The binder covered a surface where a stretch of beta strand lies beside a helix and its neighbouring loops, with leucines and aromatic rings set among charged and polar side chains. The target was the UPF0102 protein SAMN05660835_01072 from Desulfurella, and the starting design was a helical minibinder of 78 residues.

Target sequence: MVFGQNCEHRAVSYLKAQGYVVLLRNFKYKGGEIDIIAKKGNVLIFVEVKGRRNLSFGSAKEAVDQNKQKRIIEGSKLFMLKNNLNENDYNIRFDVITIENNKIEWLQDAFA

Starting binder: MSLFDDEDFNEEEMKKKRKKLLKYARKYVKNRGNKKKAKKLLSKIKLRLPDLGQDVDDFTEDDMEHVIEWMIEAMGKE

A model of the two together, with the target as the first chain:
């Protein structure tokens, strides 16, 4: 299992422990991919999972560059279109989960 | 907006795929008391979820229950 896949599995377990239903992992589209899509009640989250090796220079928000943020937002709209979801039914959030050794940090509402 | 950059996206084709998936999801709920039939329906649902961009390969049966309930609520509003 490669480092990124291990981190994603740990992030999934973490979100489930927080009461989230994980709807999908590795949503792929032409513009990129979204690591985890999950919900709790009417809160729908799109999650980027990062290893912590380079977070010494800023917040998790800064670790996801502006171009990647735009691609994730685009992917979320495509996901909702493909699944016939109405944005008015959800509180939409874009989160970052960082994993460094044995520590998981969850930055809720990290961008958008 | 880059929705049109997805060259394989076809709105009518996607509506057809969602409709078929909803049919299996509703049948699953009706037949969850029949283990053999429910398992067969789960297989059909899992086969079609990637068409909607969903990867559920390592989802537990409980995870699938939640996804199926979500699909009926969310997609059944058409």
């Amino acid at each position: 299992m490669v480092f990124g896949q291990n981190c994603e599995h740990r992030a999934v377990s973490y979100l489930k422990a927080q009461g989230y239903v994980v709807l999908l992992r590795n949503f792929k589209y032409k513009g990129g991919e979204i690591d985890i899509i999950a919900k709790k009640g009417n809160v729908l989250i799109f999650v980027e999972v990062k290893g912590r090796r380079n977070l010494s220079f800023g917040s998790a928000k800064e670790a996801v560059d502006q171009n990647k943020q735009k691609r994730i937002i685009e992917g979320s709209k495509l996901f909702m279109l493909k699944n016939n979801l109405n944005e008015n039914d959800y509180n939409i959030r874009f989160d970052v989960i960082t994993i460094e050794n044995n520590k998981i940090e969850w930055l809720q509402d990290a961008f958008a | 907006m880059s929705l049109f950059d997805d060259e394989d996206f076809n709105e009518e084709e996607m509506k057809k795929k969602r409709k078929k998936l909803l049919k299996y999801a509703r049948k699953y709920v009706k037949n969850r008391g029949n283990k053999k039939k429910a398992k067969k329906l789960l297989s059909k649902i899992k086969l079609r979820l990637p068409d909607l961009g969903q990867d559920v390969d390592d989802f537990t049966e409980d995870d699938m229950e939640h996804v199926i309930e979500w699909m009926i609520e969310a997609m059944g509003k058409e």

Every complex described here was modelled, and every binding outcome was predicted from those models rather than measured. In each round a script made replacements in the binder, and the result was compared with the baseline, meaning the best design so far.

Round 1 tried F9Y/W70F, which was predicted to be highly advantageous and became the baseline. The starting design had no reliable placement on the target. Now binder Y9, in a loop, lay against the target's helical L78, L81 and K82, while F70, on the binder's third helix, rested on target L23, K39 and L85. A phenyl ring may fit that site better than the bulkier indole, although this round could not divide the credit between the replacements.

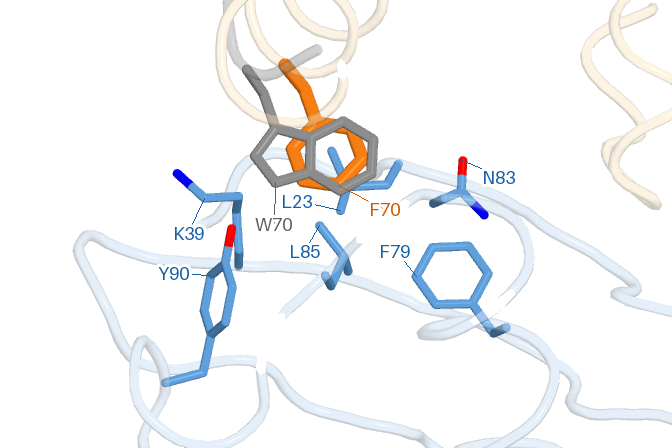
W70F beside target L23, K39 and L85, with the old side chain gray, the new one orange and target residues blue. Here and below, any dashes link polar atoms that lie close in one sampled model; only those that persist from model to model count as bonds in the text.

In round 2, M1S/L52M/Q54L was predicted to be tolerated, with no real change, so the baseline stayed. S1 gave up a faint contact with target L81. M52 settled against target K82, which leucine had only grazed. L54 still touched target L24 but, lacking an amide, lost the hydrogen bond to N83, and binder F59 left target V22. Small gains and losses may have cancelled.

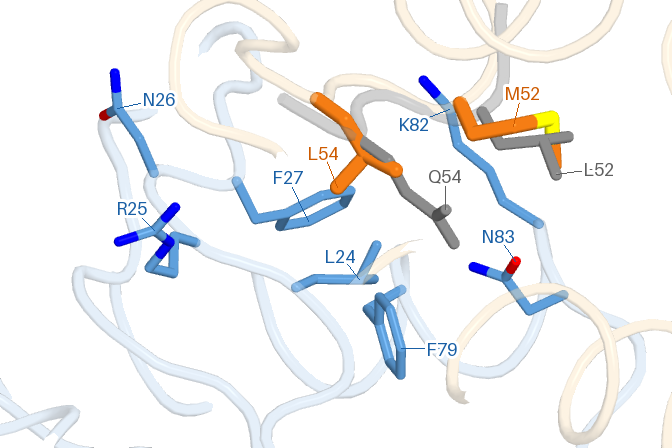
Q54L and L52M near target L24, F27, K82 and N83.

D8S/M75Q, in round 3, was predicted to be severely damaging. Binder D8 had leaned on target L78, and M75 had just brushed target N83 and N84. The variant could not be placed with confidence, a larger effect than those modest contacts explain.

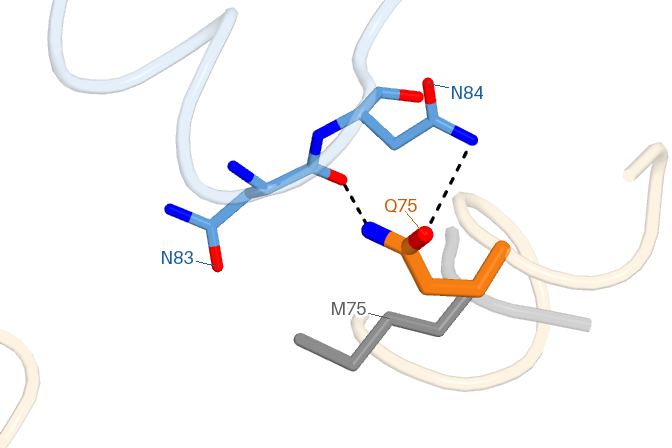
M75Q next to target N83 and N84.

Round 4 brought L52M/V56A/F59Q, predicted to be advantageous, and all three were carried forward. M52 lay against target K82 and N83, perhaps because its flexible chain reached further than leucine's. Q59 only skimmed the target strand where phenylalanine had covered V22 through R25, and position 56 made no lasting contact either way. Binder Q54 moved its hydrogen bond from target N83 to the R25 backbone, while binder D58 lost its salt bridge to R25. These mixed changes did not single out a cause.

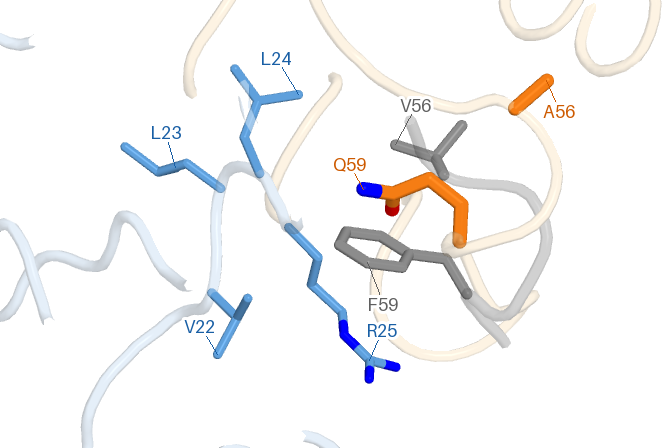
F59Q and V56A with target V22, L23, L24 and R25.

For round 5, the prediction was that Y9F/M14A/E78V would be strongly damaging. F9 kept tyrosine's contacts with target L78, L81 and K82, but the shorter A14 and V78 no longer reached target K82 and N84, respectively. The backbone hydrogen bond from binder A74 to target N84 also disappeared. A looser hold around the end of the target helix could explain the result, though the missing hydroxyl may have mattered too.

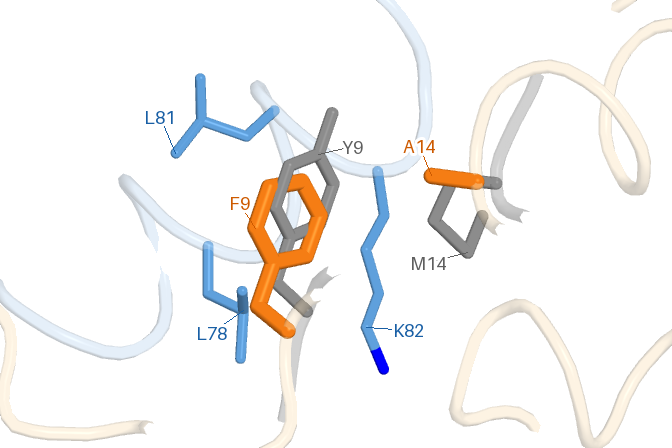
Y9F and M14A beside target L78, L81 and K82.

Round 6, T60I/F70Y, was predicted to be very damaging and gave no dependable pose. T60 had hardly met target K16, whereas F70 had been nestled among target L23, K39, F79, N83 and L85. Burying a hydroxyl without a partner is costly, which makes Y70 the likelier culprit, but it was not tested alone.

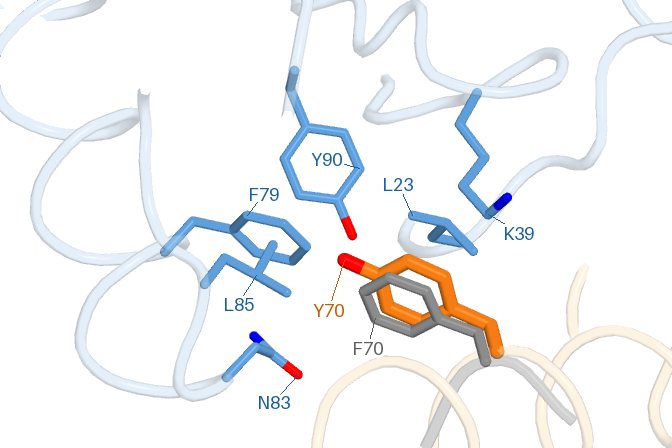
F70Y, overlaid on the earlier pose, among target L23, K39, F79 and L85.

Y9R/D51R/V67I followed in round 7 and was predicted to be heavily damaging, with no convincing complex. In the baseline, Y9 had covered target L78, L81 and K82, the D51 backbone had hydrogen-bonded to K82, and V67 had touched target L23. Losing the ring while adding arginines near a target lysine probably suited the site poorly, and any effect of the larger isoleucine was obscured.

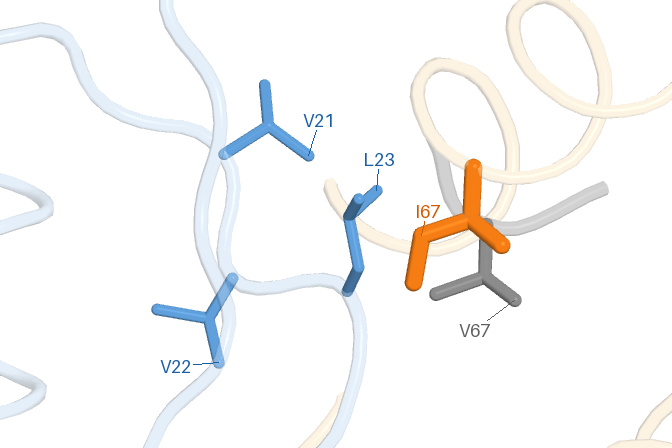
V67I near target V21, V22 and L23.

In round 8, D8L/R18A was predicted to be severely damaging and left the binder's position uncertain. D8 had hydrogen-bonded to the backbone of target K30. R18, on the binder's first helix, had bonded to the backbone of target L81 and K82 while lying along N83 and N84. Arginine suits the exposed carbonyls at a helix end, and neither new side chain could form hydrogen bonds, so either loss might have been responsible.

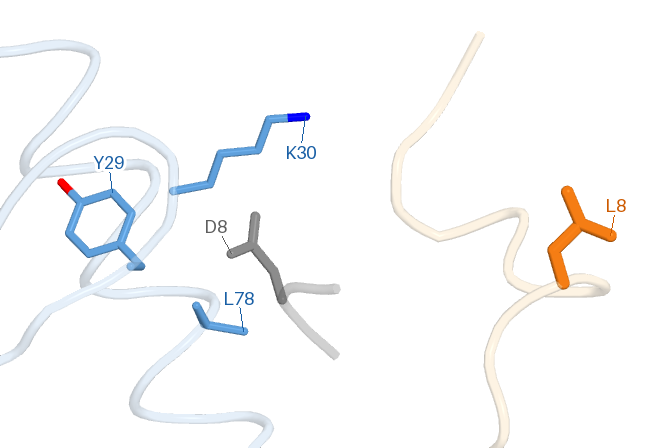
D8L, overlaid on the earlier pose, beside target Y29, K30 and L78.

Round 9 introduced D6R/P50K, which was predicted to be highly advantageous and joined the baseline. D6 had made no consistent contact. R6 formed a salt bridge with target E74, hydrogen-bonded to the K30 backbone and lay against L78. Binder E7 also paired with target K30, binder L3 met target L81, and the M52 backbone bonded to target K82, while binder F4 left the target helix. Arginine's reach and charge offer the most visible explanation. Position 50 had no stable contact before or after, but removing a proline may have helped the binder's second helix.

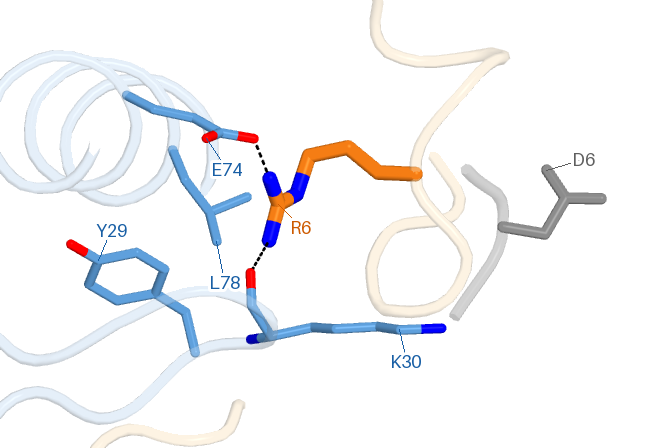
D6R with target Y29, K30, E74 and L78, the old binder overlaid on the new pose.

The round 10 pair, Y9F/F70S, was predicted to be strongly damaging, and no trustworthy pose emerged. Small, polar serine was unlikely to fill the space F70 had occupied against target L23, K39 and L85. Position 9 simultaneously lost its hydroxyl beside the target helix, so the blame could be shared.

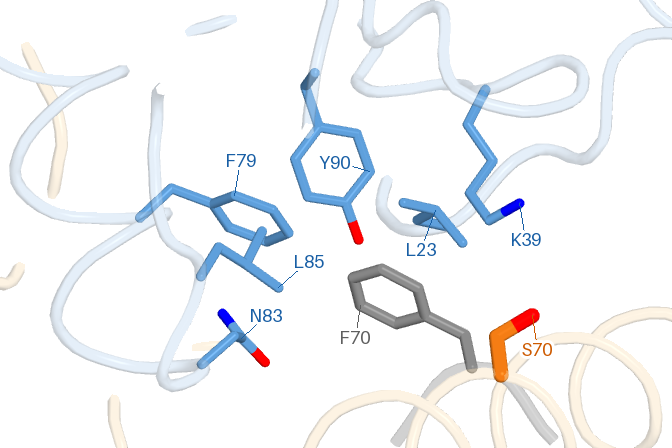
F70S, placed on the earlier pose, among target L23, K39 and L85.

Round 11 combined R18Y/Q54L/F70N and was predicted to be very damaging, again without a reliable placement. It removed R18's bonds to the target helix end, the F70 ring, and Q54, which in this baseline touched target L24, F27 and F79 and hydrogen-bonded to N83. Since Q54L had been tolerated in round 2, the other replacements seemed more suspect, although the baseline had changed since then.

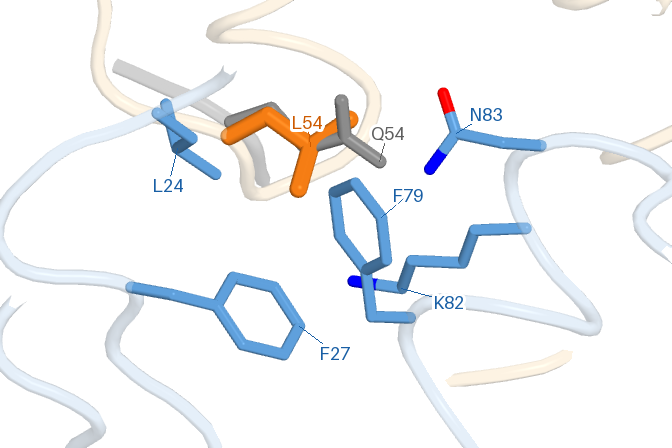
Q54L, placed on the earlier pose, near target L24, F27, F79 and N83.

With E7D/D63L/F70Y, round 12 was predicted to be severely damaging. Binder E7 and D63 had formed salt bridges with target K30 and K16, respectively. The first acid was shortened and the second removed, and the model found no convincing arrangement. This repeat of F70Y added to the suspicion that its hydroxyl fitted poorly, without isolating it.

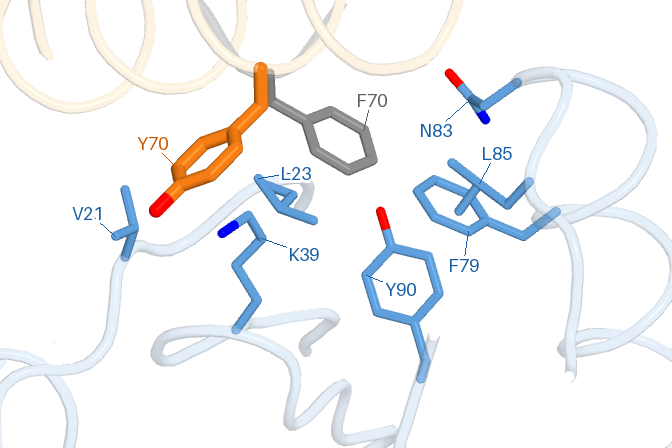
F70Y, superimposed on the earlier pose, with target L23, K39, L85 and Y90.

Round 13 tested M1Y/Q59Y/D63E, predicted to be strongly damaging. M1 had stretched across target E74, K77 and L78, whereas Y1 engaged only E74. Q59, which by now hydrogen-bonded to the backbone of target V22 and L23, gave way to a tyrosine contacting L24 and R25. E63 kept the bridge to target K16 and added one to R25, while binder Q54 lost target F79. The new polar contacts apparently did not repay the losses, though the size of the drop was not well explained.

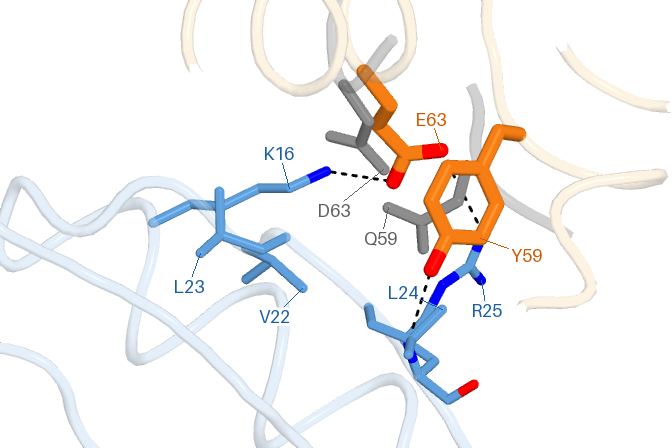
Q59Y and D63E beside target K16 and V22 through R25.

A heavily damaging result was predicted for Q54T/D58E/M75N in round 14. The shorter T54 retained only target L24, giving up F27, F79 and the bond to N83. Where D58 had rested on target R25, E58 hydrogen-bonded to N26 but approached the target's like-charged E8. N75 exchanged methionine's contact with target N83 for a hydrogen bond to N84, and binder A74 lost its own bond there. Poorer packing and charge repulsion may both have contributed.

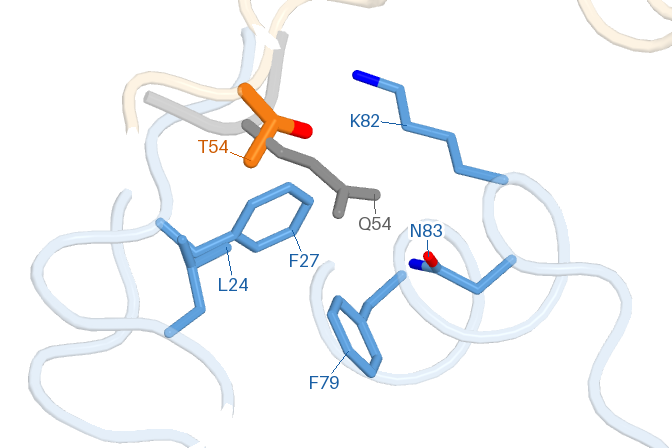
Q54T among target L24, F27, F79 and N83.

In round 15, E7Q/Q54W was predicted to be damaging. W54 kept glutamine's neighbours but not its hydrogen bond to target N83. Q7 traded the salt bridge with target K30 for hydrogen bonds to E74 and the K30 backbone, and touched Y29 and L78. Binder D8 took over the salt bridge, but R6 lost its hold on target K30 and L78, suggesting that Q7 partly displaced a useful neighbour.

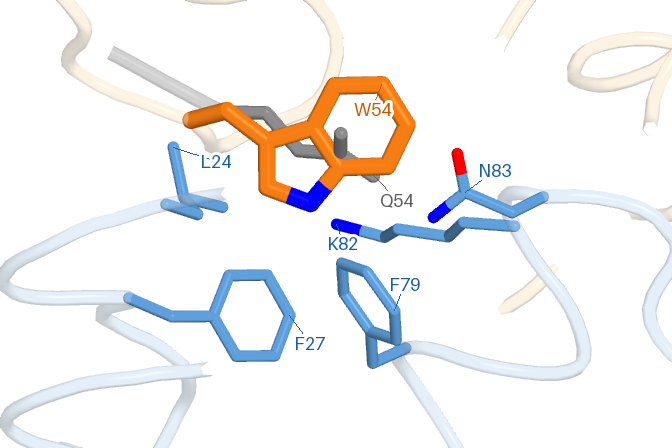
Q54W with target L24, F27, F79 and N83.

Round 16, V67M/F70V, was predicted to be very damaging. Both original residues had rested on target L23, but the variant adopted a different pose, with M67 at target E74 and K77 and V70 at Y29. Valine may have been too small to hold the ring's site, or methionine too long beside it.

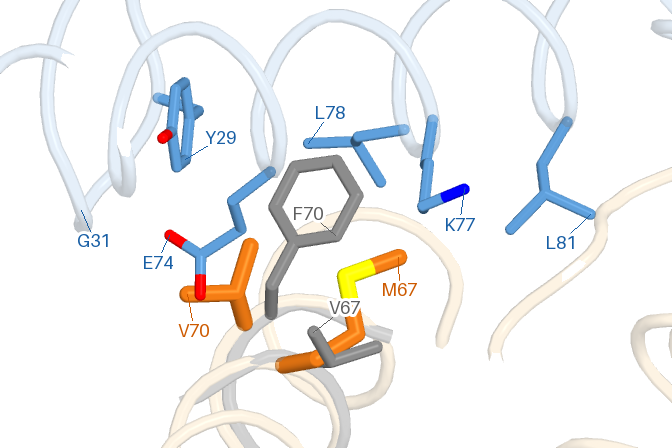
F70V and V67M near target Y29, E74 and K77, the old binder overlaid on the new pose.

Y9Q/D58K/Q59M was predicted to be severely damaging in round 17. Q9 lost the ring's contacts with target L78, L81 and K82. K58 only grazed target R25, now a like charge, and M59 could not reproduce glutamine's hydrogen bonds to the target strand. Binder R6 also lost its bonds to target K30 and E74, hinting that Y9 helped position the surrounding loop.

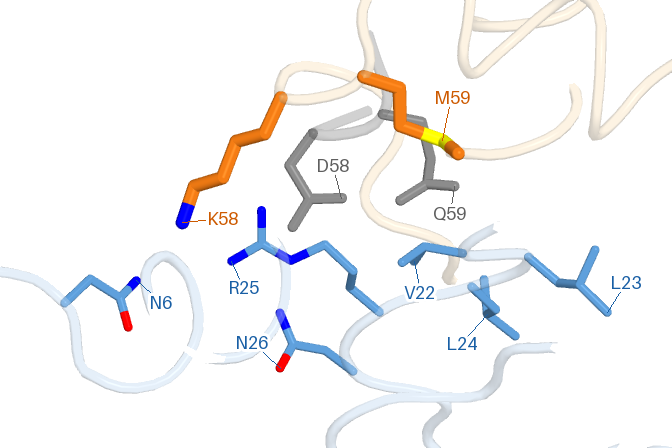
Q59M and D58K along target V22 through N26.

Round 18 made Q59A/V67K, predicted to be tolerated but essentially neutral, and it was not adopted. A59 lost the bonds to target V22 and L23, while K67 replaced valine's packing on L23 with a hydrogen bond to its backbone. Binder M52 and Q54 also shed some packing. Either the lysine compensated or those contacts were dispensable.

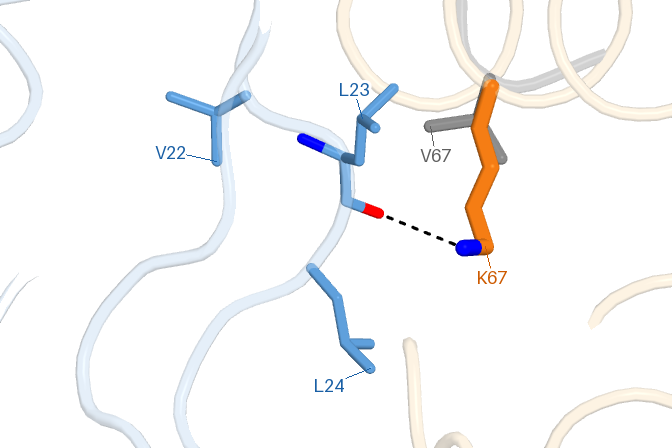
V67K beside target V22, L23 and L24.

In round 19, Y9F/D63P was predicted to be strongly damaging. F9 held target L81 but no longer L78 or K82, and binder R6 slipped from target K30 and L78. P63 lost the salt bridge to target K16 and may have disturbed the binder's third helix. Every variant containing Y9F had fared badly, though always alongside other replacements.

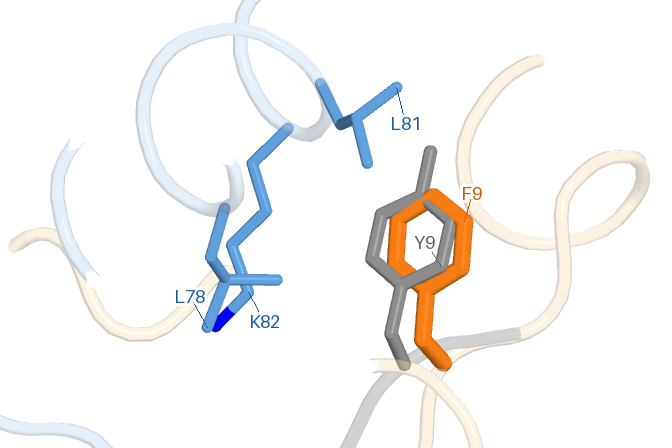
Y9F next to target L78, L81 and K82.

The best design overall came from round 9 and carried D6R/F9Y/P50K/L52M/V56A/F59Q/W70F. It was predicted to bind far better than the start, with a confidently modelled interface.

Final binder: MSLFDREDYNEEEMKKKRKKLLKYARKYVKNRGNKKKAKKLLSKIKLRLKDMGQDADDQTEDDMEHVIEFMIEAMGKE

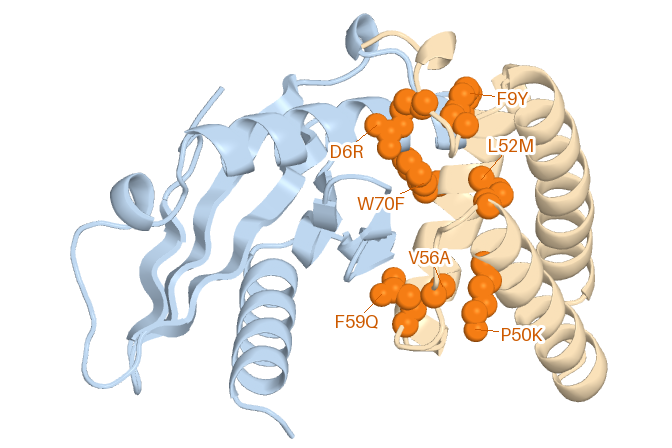
The whole final complex, with the target pale blue, the binder pale orange and side chains that differ from the start as orange spheres.

The predictions favored a binder with two aromatic anchors: tyrosine at 9 against target L78, L81 and K82, and phenylalanine at 70 against target L23, K39 and L85. Around them, they favored long side chains able to reach polar partners: R6 for target E74 and the K30 backbone, R18 for the target helix end, and Q54 for target N83 and the adjacent hydrophobic residues. Binder M14 and M52 supplied flexible packing on target K82, while the acids E7 and D63 met target K30 and K16. Position 59 appeared more forgiving and did not need a ring.

Designs generally fared worse in the predictions when they replaced either anchor, even conservatively, removed R18, disturbed the salt bridges, or brought like charges together near binder position 58. Because replacements always came in groups, these preferences remained inferences, and new contacts elsewhere were no assurance of better predicted binding.